The target is a nuclear transport factor 2 family protein from Oceanospirillaceae, and the binder is a designed miniprotein.

Target sequence: MNITQPLRTDIEGACIRLVLDAVHAVDQQIYRDFADCFSADGLLYRPGQSEPLRGPAAILDAYESRPASRMTRHICTNMRVDIHSVTSSTVYSYVQLYAKDLSDADSSSAPALKVGEFEDHCVCQNGRWLIAERKARFVM

Starting binder sequence: NRPYELLVAQLEGMTDEELAEDGEDALIEYAVVMYEAAETSSGELAEAGRRLYERVVRVAKRVSGPSRVERRLREELAKARRRIRRDAARSQ

The two are predicted to dock like this:
């Protein structure tokens, strides 16, 4: 499949924005927006979980149960996009996850840091890029 | 609409022989995207989507035969229509 450079640039930019929008939404605790970054049958493999969450409803339900006092920041870097077709791409990201529970009595402590990776298979449906499968894992 | 506009520009810049060289899978994918553009856009973009859908399907039928192409399109367009209906319901 031959893809012209203008289309390649648009696909790359849209997929990077999608991944960044998803982490922004979850870090701002706007879990509906986070869940809606996934396609209808989208799969989310979280670190340390044996089964994926399947679809936006399951993702929303799982994330709404988190305590509001838990603050996170996902810092995504070193992002690379492999374009497979005009509707299919994979984004690879390094992720630094800082997390802290603000209700903790020791609120002066440094946030916990975990370093991980996202592998995001993205699809374009109805002119919109969505995550069809996220594989998230910690590496350190 | 930017992904649609860019694919329209790409397809309009290709000959039928260049399209045929991309192969059946690519041609089916182009057809589905142009169908989406036709169904979810308006004006010149929707018209271009309809025109390019018909053109790309003709090329695909030449490459892989009408029966195979019609079967694959039936399956893929059914999926596309479900996605379009789902998105329309969310926008209400």
């Amino acid at each position: 499949m031959n893809i012209t450079q203008p289309l390649r640039t648009d696909i790359e930019g849209a997929c990077i924005r999608l991944v960044l929008d998803a982490v922004h939404a979850v870090d701002q605790q706007i879990y509906r927006d986070f869940a809606d970054c996934f396609s209808a049958d989208g799969l989310l493999y979280r670190p340390g979980q044996s089964e994926p969450l399947r679809g936006p409803a399951a993702i929303l339900d799982a994330y709404e149960s988190r305590p509001a006092s838990r603050m996170t920041r996902h810092i995504c870097t070193n992002m690379r996009v492999d374009i497979h077709s005009v509707t299919s791409s994979t984004v690879y990201s390094y992720v630094q996850l800082y997390a802290k529970d603000l209700s903790d009595a020791d609120s002066s402590s440094a946030p916990a840091l975990k370093v991980g990776e996202f592998e995001d298979h993205c699809v374009c449906q109805n002119g919109r890029w969505l995550i069809a499968e996220r594989k998230a894992r910690f590496v350190m | 609409n930017r992904p649609y506009e860019l694919l329209v520009a790409q397809l309009e810049g290709m000959t039928d022989e260049e399209l045929a060289e991309d192969g059946e899978d690519a041609l089916i994918e182009y057809a589905v995207v142009m169908y989406e553009a036709a169904e979810t856009s308006s004006g010149e973009l929707a018209e271009a989507g309809r025109r390019l859908y018909e053109r790309v399907v003709r090329v695909a039928k030449r490459v892989s035969g009408p029966s195979r192409v019609e079967r694959r399109l039936r399956e893929e367009l059914a999926k596309a229509r479900r996605r379009i209906r789902r998105d329309a319901a969310r926008s209400q």

All structures and effects described here were obtained by computation, from modelled complexes and the scoring of their interfaces, and none was measured by experiment.

The first step replaces an arginine on helix 5 of the binder with asparagine, R83N. The predicted effect is positive, and the change is carried forward into the baseline. In the starting design, Arg83 lies against target Gln125, and its backbone hydrogen-bonds to target Asn126. Asn83 keeps the contact with Gln125 but loses the backbone hydrogen bond. Around it, binder Glu36 and Ile84 now rest against Asn126, while Glu29 loses a hydrogen bond to the backbone of target Val86 and Arg86 loses its contact with Ala40. A plausible reason for the gain is that the smaller, uncharged side chain lets its neighbours sit closer to Asn126.

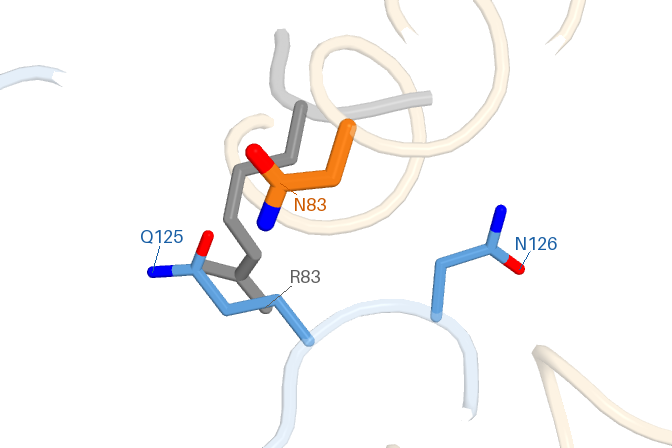
Close-up of R83N, with the old side chain in gray, the new one in orange and target residues Gln125 and Asn126 in blue. These views use one predicted model apiece and draw its polar contacts as dashes; the description keeps to bonds found in a majority of the models.

The next step turns to helix 1, near the binder's N-terminus, with the change P3F. The new design is expected to be a stronger binder than the baseline and takes its place. Pro3 sits at the edge of the interface, only just within reach of target Leu7 and Asp10. Phe3 makes firm contact with Leu7, Ile11, Val86 and Cys124, a largely nonpolar group of residues. A large aromatic side chain probably suits this patch because it buries more greasy surface than proline can. Two shifts accompany the change: binder Asn1 gains a hydrogen bond to the backbone of target Gly127, and Tyr30 gives up its contact with Met1.

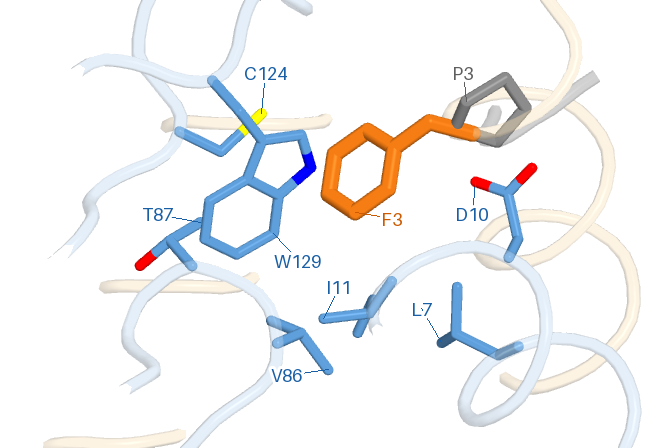
Close-up of P3F, with target residues Leu7, Asp10, Ile11, Val86, Thr87, Cys124 and Trp129 drawn.

On helix 3, the change E29N swaps a charged side chain for a neutral polar one. The predicted effect is neutral, and the baseline stays as it was. Glu29 hydrogen-bonds to target Ser85 and Thr87, and to the backbone of Thr87, while also touching Val86 and Thr87. Asn29 keeps only a hydrogen bond to Thr87 and contact with that same residue. Away from the site, binder Arg90 no longer rests against target Asp36. Asparagine can still hydrogen-bond, which may be why the thinner set of contacts costs so little.

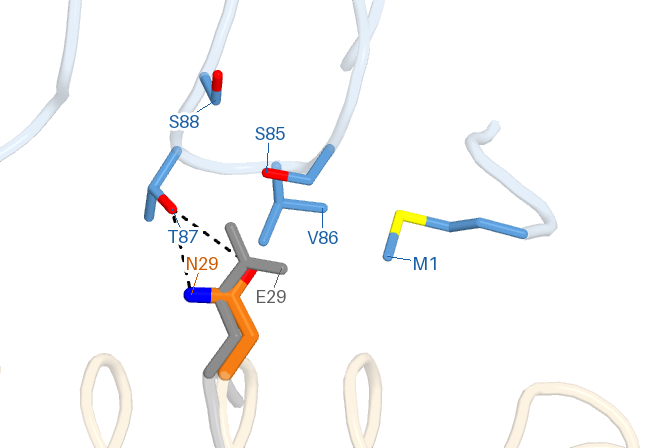
Close-up of E29N, with target residues Met1, Ser85, Val86, Thr87 and Ser88 drawn.

The same position is then given an aromatic ring, E29F. The predicted effect is negative, so Glu29 is retained. Phe29 touches target Met1 and Ser85, and binder Ala26 also moves into contact with Met1, but every hydrogen bond that Glu29 made to Ser85 and Thr87 is gone. The likely reason is polarity: a phenylalanine side chain cannot hydrogen-bond as glutamate does, and the contacts it gains do not make up for that here.

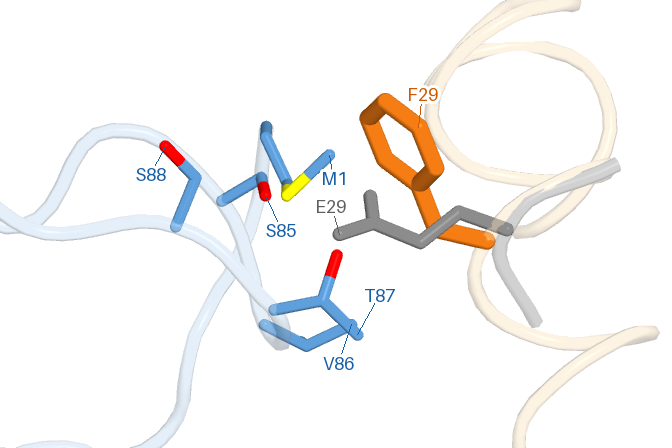
Close-up of E29F, with target residues Met1, Ser85, Val86, Thr87 and Ser88 drawn.

Helix 2 is tested with D22G, which removes a charged side chain altogether. The variant is predicted to bind about as tightly as the baseline, and it is not kept. Asp22 only grazes target Met1 and Asn2, and Gly22 has no lasting contact with the target. Elsewhere, binder Arg86 gains a hydrogen bond to Gln125 and Asp87 forms a salt bridge with Arg128. The small role of Asp22 at the interface fits the flat result, and the new polar contacts bring no clear benefit.

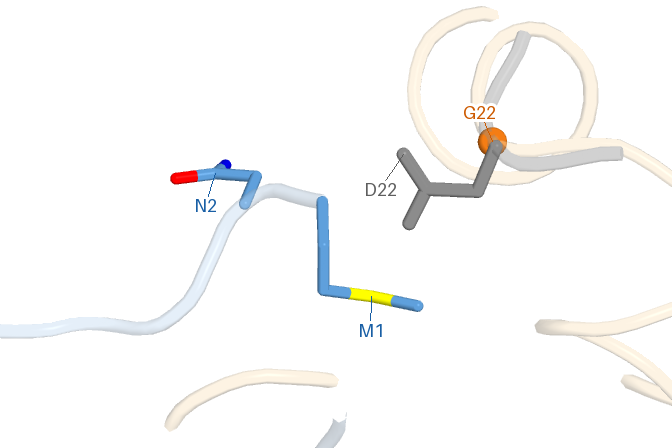
Close-up of D22G, with target residues Met1 and Asn2 drawn.

The following step puts arginine back at the position altered first, N83R, this time with Phe3 in place. No clear difference from the baseline is predicted, and Asn83 stays. Arg83 still lies against target Gln125 and recovers the backbone hydrogen bond to Asn126. In exchange, binder Glu36 and Ile84 lose their contact with Asn126, and Arg90 loses its contact with Asp36. These gains and losses may roughly cancel. The advantage of asparagine seen in the starting design is therefore not evident in this newer background.

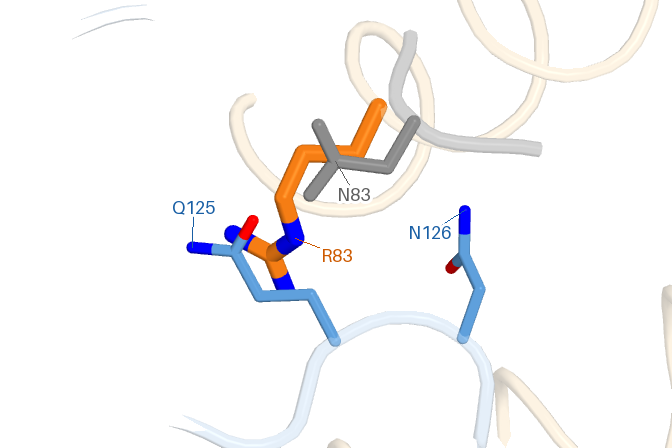
Close-up of N83R, with target residues Gln125 and Asn126 drawn.

Back on helix 1, L6Y exchanges an aliphatic side chain for an aromatic one carrying a hydroxyl. The predicted effect is close to nil, and the baseline is unchanged. Leu6 rests against target Pro6, Leu7 and Asp10, and Tyr6 touches the same residues. Both side chains offer nonpolar surface to Pro6 and Leu7, which may explain why they are interchangeable. The hydrogen bond from Arg86 to Gln125 and the salt bridge from Asp87 to Arg128 appear again, once more without a visible gain.

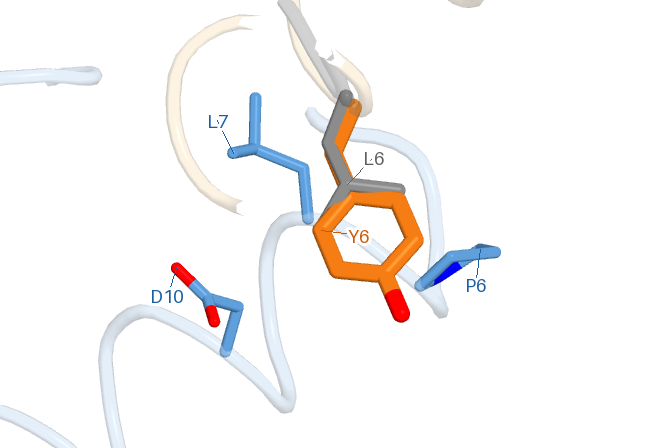
Close-up of L6Y, with target residues Pro6, Leu7 and Asp10 drawn.

On helix 5, R86K keeps the positive charge but changes the side chain that carries it. The variant is expected to be neither a stronger nor a weaker binder, and arginine remains. Arg86 lies against target Ala40, whereas Lys86 only skims it. Ala40 is small and offers no charge to pair with, so little may depend on this contact.

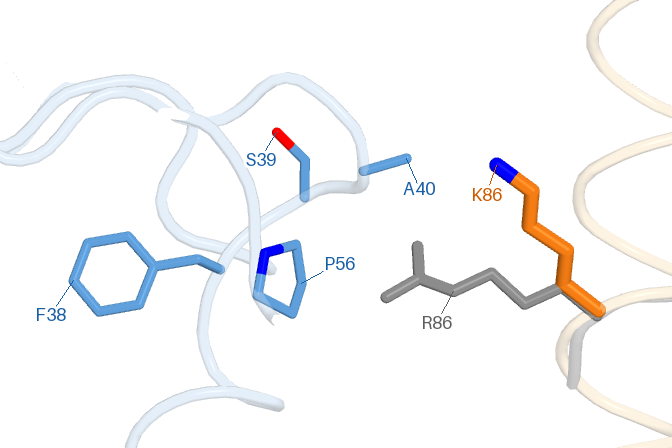
Close-up of R86K, with target residues Phe38, Ser39, Ala40 and Pro56 drawn.

The change S64A, on helix 4, removes a hydroxyl group. It leaves the prediction essentially where it was, and the baseline is kept. Neither Ser64 nor Ala64 has a lasting contact with the target, so the interface gives no reason to expect an effect.

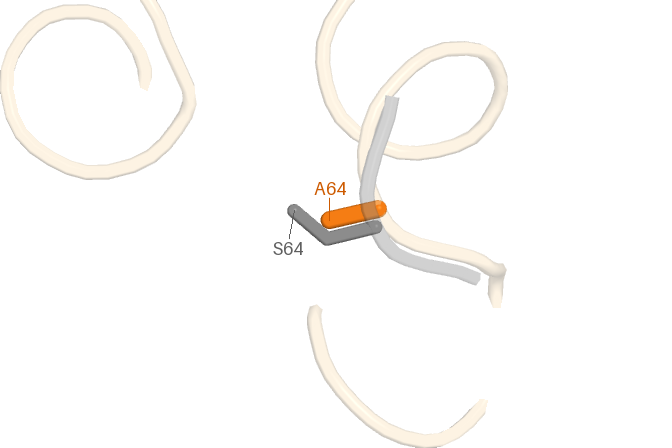
Close-up of S64A, where no target residue lies close enough to be drawn.

Helix 3 is revisited with A26S, which adds a hydroxyl to a small side chain. Predicted binding is about the same, and Ala26 stays. Ala26 sits at the margin of target Met1, and Ser26 touches it more firmly. Asp87 also gains its salt bridge with Arg128. Serine is only slightly larger than alanine and forms no hydrogen bond to the target here, which is consistent with so small a response.

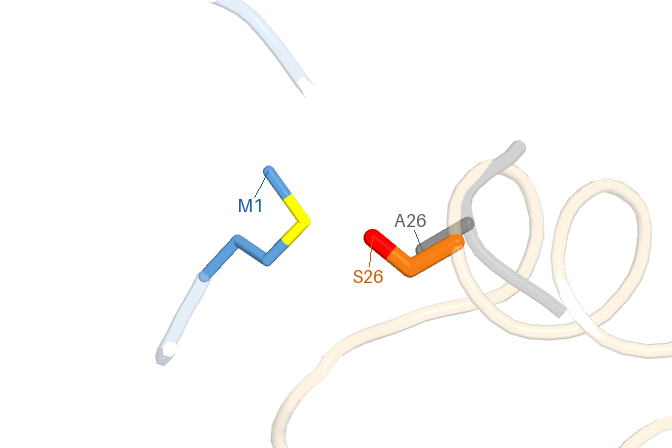
Close-up of A26S, with target residue Met1 drawn.

Near the N-terminus, R2E reverses a charge. The predicted effect is again neutral, and the change is not adopted. Arg2 and Glu2 both come only marginally close to target Asp10. A negative side chain near an aspartate might be expected to do harm, but the contact is probably too slight for charge to matter much. The salt bridge between Asp87 and Arg128 forms here too.

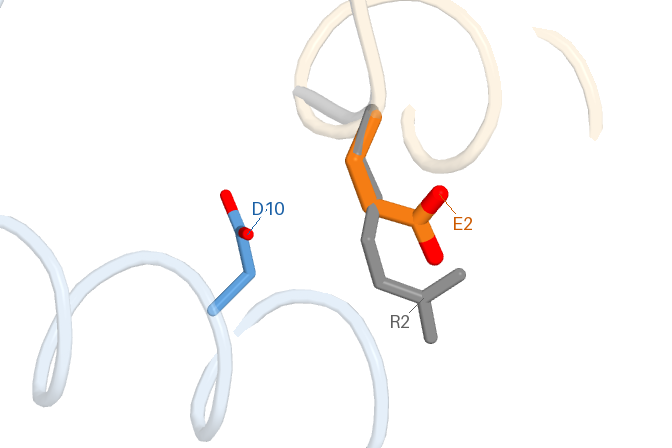
Close-up of R2E, with target residue Asp10 drawn.

Another charge reversal follows on helix 5, R90E, and it is predicted to bind neither more tightly nor more weakly than the baseline, which stands. Arg90 forms a salt bridge with target Asp36 but lies near Arg128, which has the same charge. Glu90 turns this around: it pairs with Arg128 and sits near the like-charged Asp36. One attraction and one repulsion are exchanged for another, a likely reason for the even result.

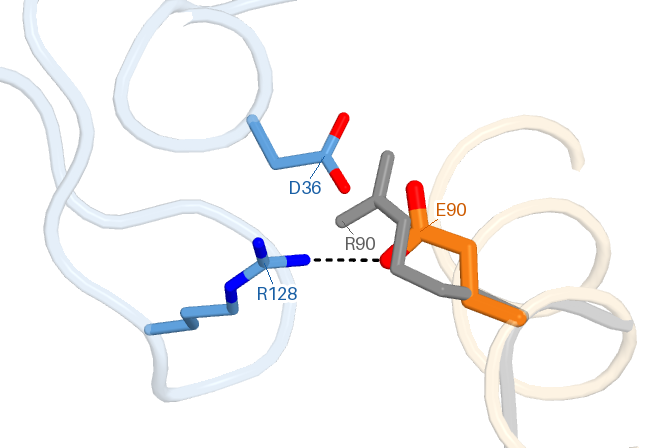
Close-up of R90E, with target residues Asp36 and Arg128 drawn.

At the first residue of the binder, N1H introduces an aromatic ring that can still hydrogen-bond. There is no appreciable change in the prediction, and asparagine remains. Asn1 hydrogen-bonds to the backbone of target Gly127. His1 keeps that bond and adds contact with Gly127 itself. Glycine has no side chain to cover, so the extra contact may be worth little.

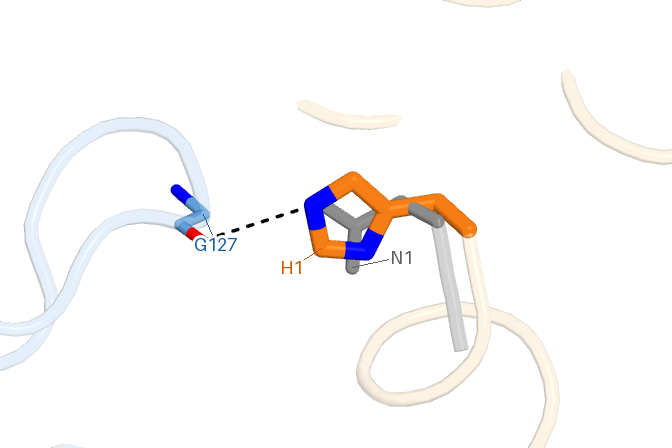
Close-up of N1H, with target residue Gly127 drawn.

Position 86 is tried again with R86I, which discards the charge entirely. The outcome is level with the baseline, and Arg86 is retained. Ile86, like lysine before it, only brushes target Ala40. Binder Tyr30 regains contact with Met1, and Asp87 pairs with Arg128. Since arginine, lysine and isoleucine all perform alike, neither charge nor a close contact with Ala40 seems essential here.

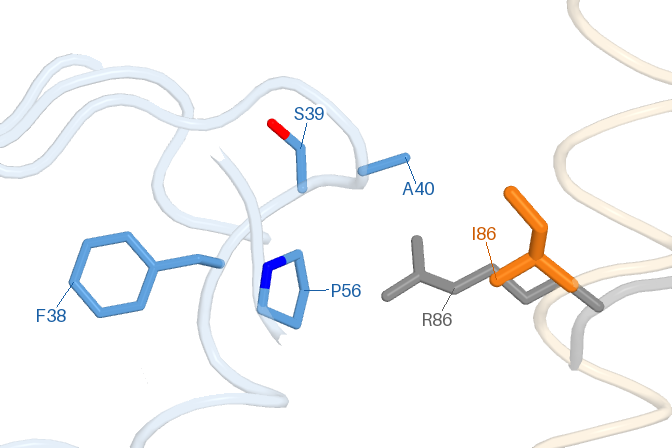
Close-up of R86I, with target residues Phe38, Ser39, Ala40 and Pro56 drawn.

Position 29 also returns, with E29D, which shortens the side chain but keeps its negative charge. The predicted effect is neutral, and glutamate stays. Asp29 preserves the hydrogen bonds to target Ser85 and Thr87, but loses the one to the backbone of Thr87 and the contacts with Val86 and Thr87. Retaining polar contact with Ser85 and Thr87 may be enough to hold the prediction steady.

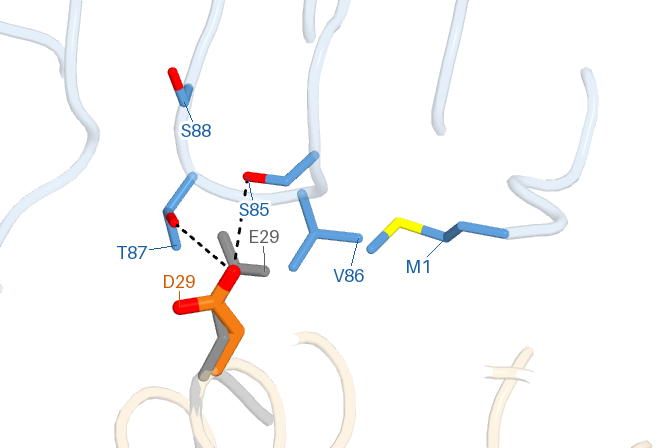
Close-up of E29D, with target residues Met1, Ser85, Val86, Thr87 and Ser88 drawn.

The last step strips a polar side chain from helix 1, Q10A. The variant is expected to bind about as well as the baseline, which is left unchanged. Gln10 hydrogen-bonds to target Thr4 and to the backbone of Asn2 and Thr4, and it also touches Ile3 and Thr4. Ala10 forms none of these hydrogen bonds and barely reaches Met1 and Thr4. Binder Asp22 and Tyr30 gain contact with Met1, but whether this compensates is unclear, and the contacts alone do not explain so small an effect.

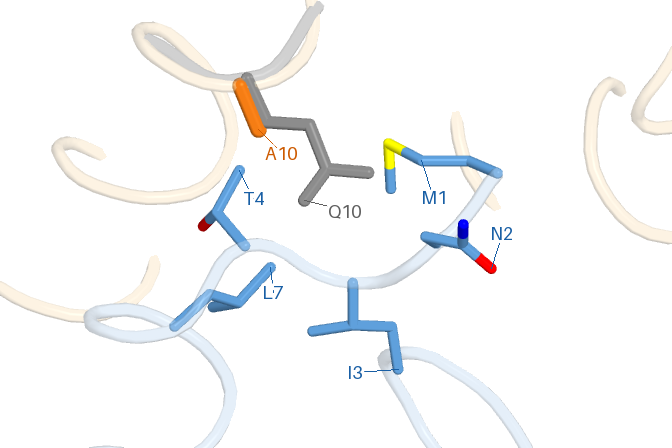
Close-up of Q10A, with target residues Met1, Asn2, Ile3, Thr4 and Leu7 drawn.

The best design is therefore the baseline that carries R83N and P3F, and it is predicted to bind far more tightly than the starting design.

Final binder sequence: NRFYELLVAQLEGMTDEELAEDGEDALIEYAVVMYEAAETSSGELAEAGRRLYERVVRVAKRVSGPSRVERRLREELAKARRNIRRDAARSQ

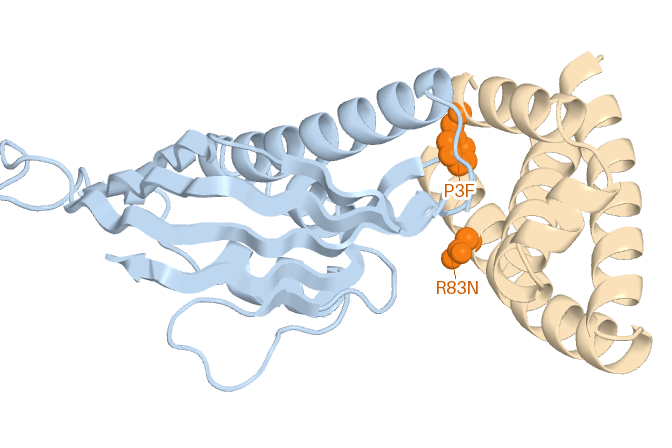
The whole final complex, with the target in pale blue, the binder in pale orange and the side chains that differ from the start shown as orange spheres.

Taken together, the predictions favor a binder that places a large nonpolar side chain from helix 1 against target Leu7, Ile11, Val86 and Cys124. Phe3 does this, and its benefit was seen as a single change. Next to it, position 6 needs nonpolar surface against Pro6 and Leu7, and leucine and tyrosine serve equally well. Position 29 calls for a polar side chain able to hydrogen-bond with Thr87: glutamate, aspartate and asparagine are all tolerated, so the charge itself seems dispensable, while phenylalanine is the replacement to avoid.

Other positions are more forgiving. Asparagine at position 83 helps in the starting design, but arginine does as well once Phe3 is present, so that preference depends on context. Position 90 accepts either charge, since Asp36 and Arg128 lie close together. Position 86 accepts varied side chains, and the hydrogen bonds of Gln10 appear dispensable despite their number. Nor should an added polar contact be taken as an improvement in itself: the salt bridge between Asp87 and Arg128 appears in several variants that are predicted to be no better. Tyr4, Leu7, Tyr30, Glu36, Ile84 and Asp87 also touch the target in the final model, but none of them was varied, so their importance remains open.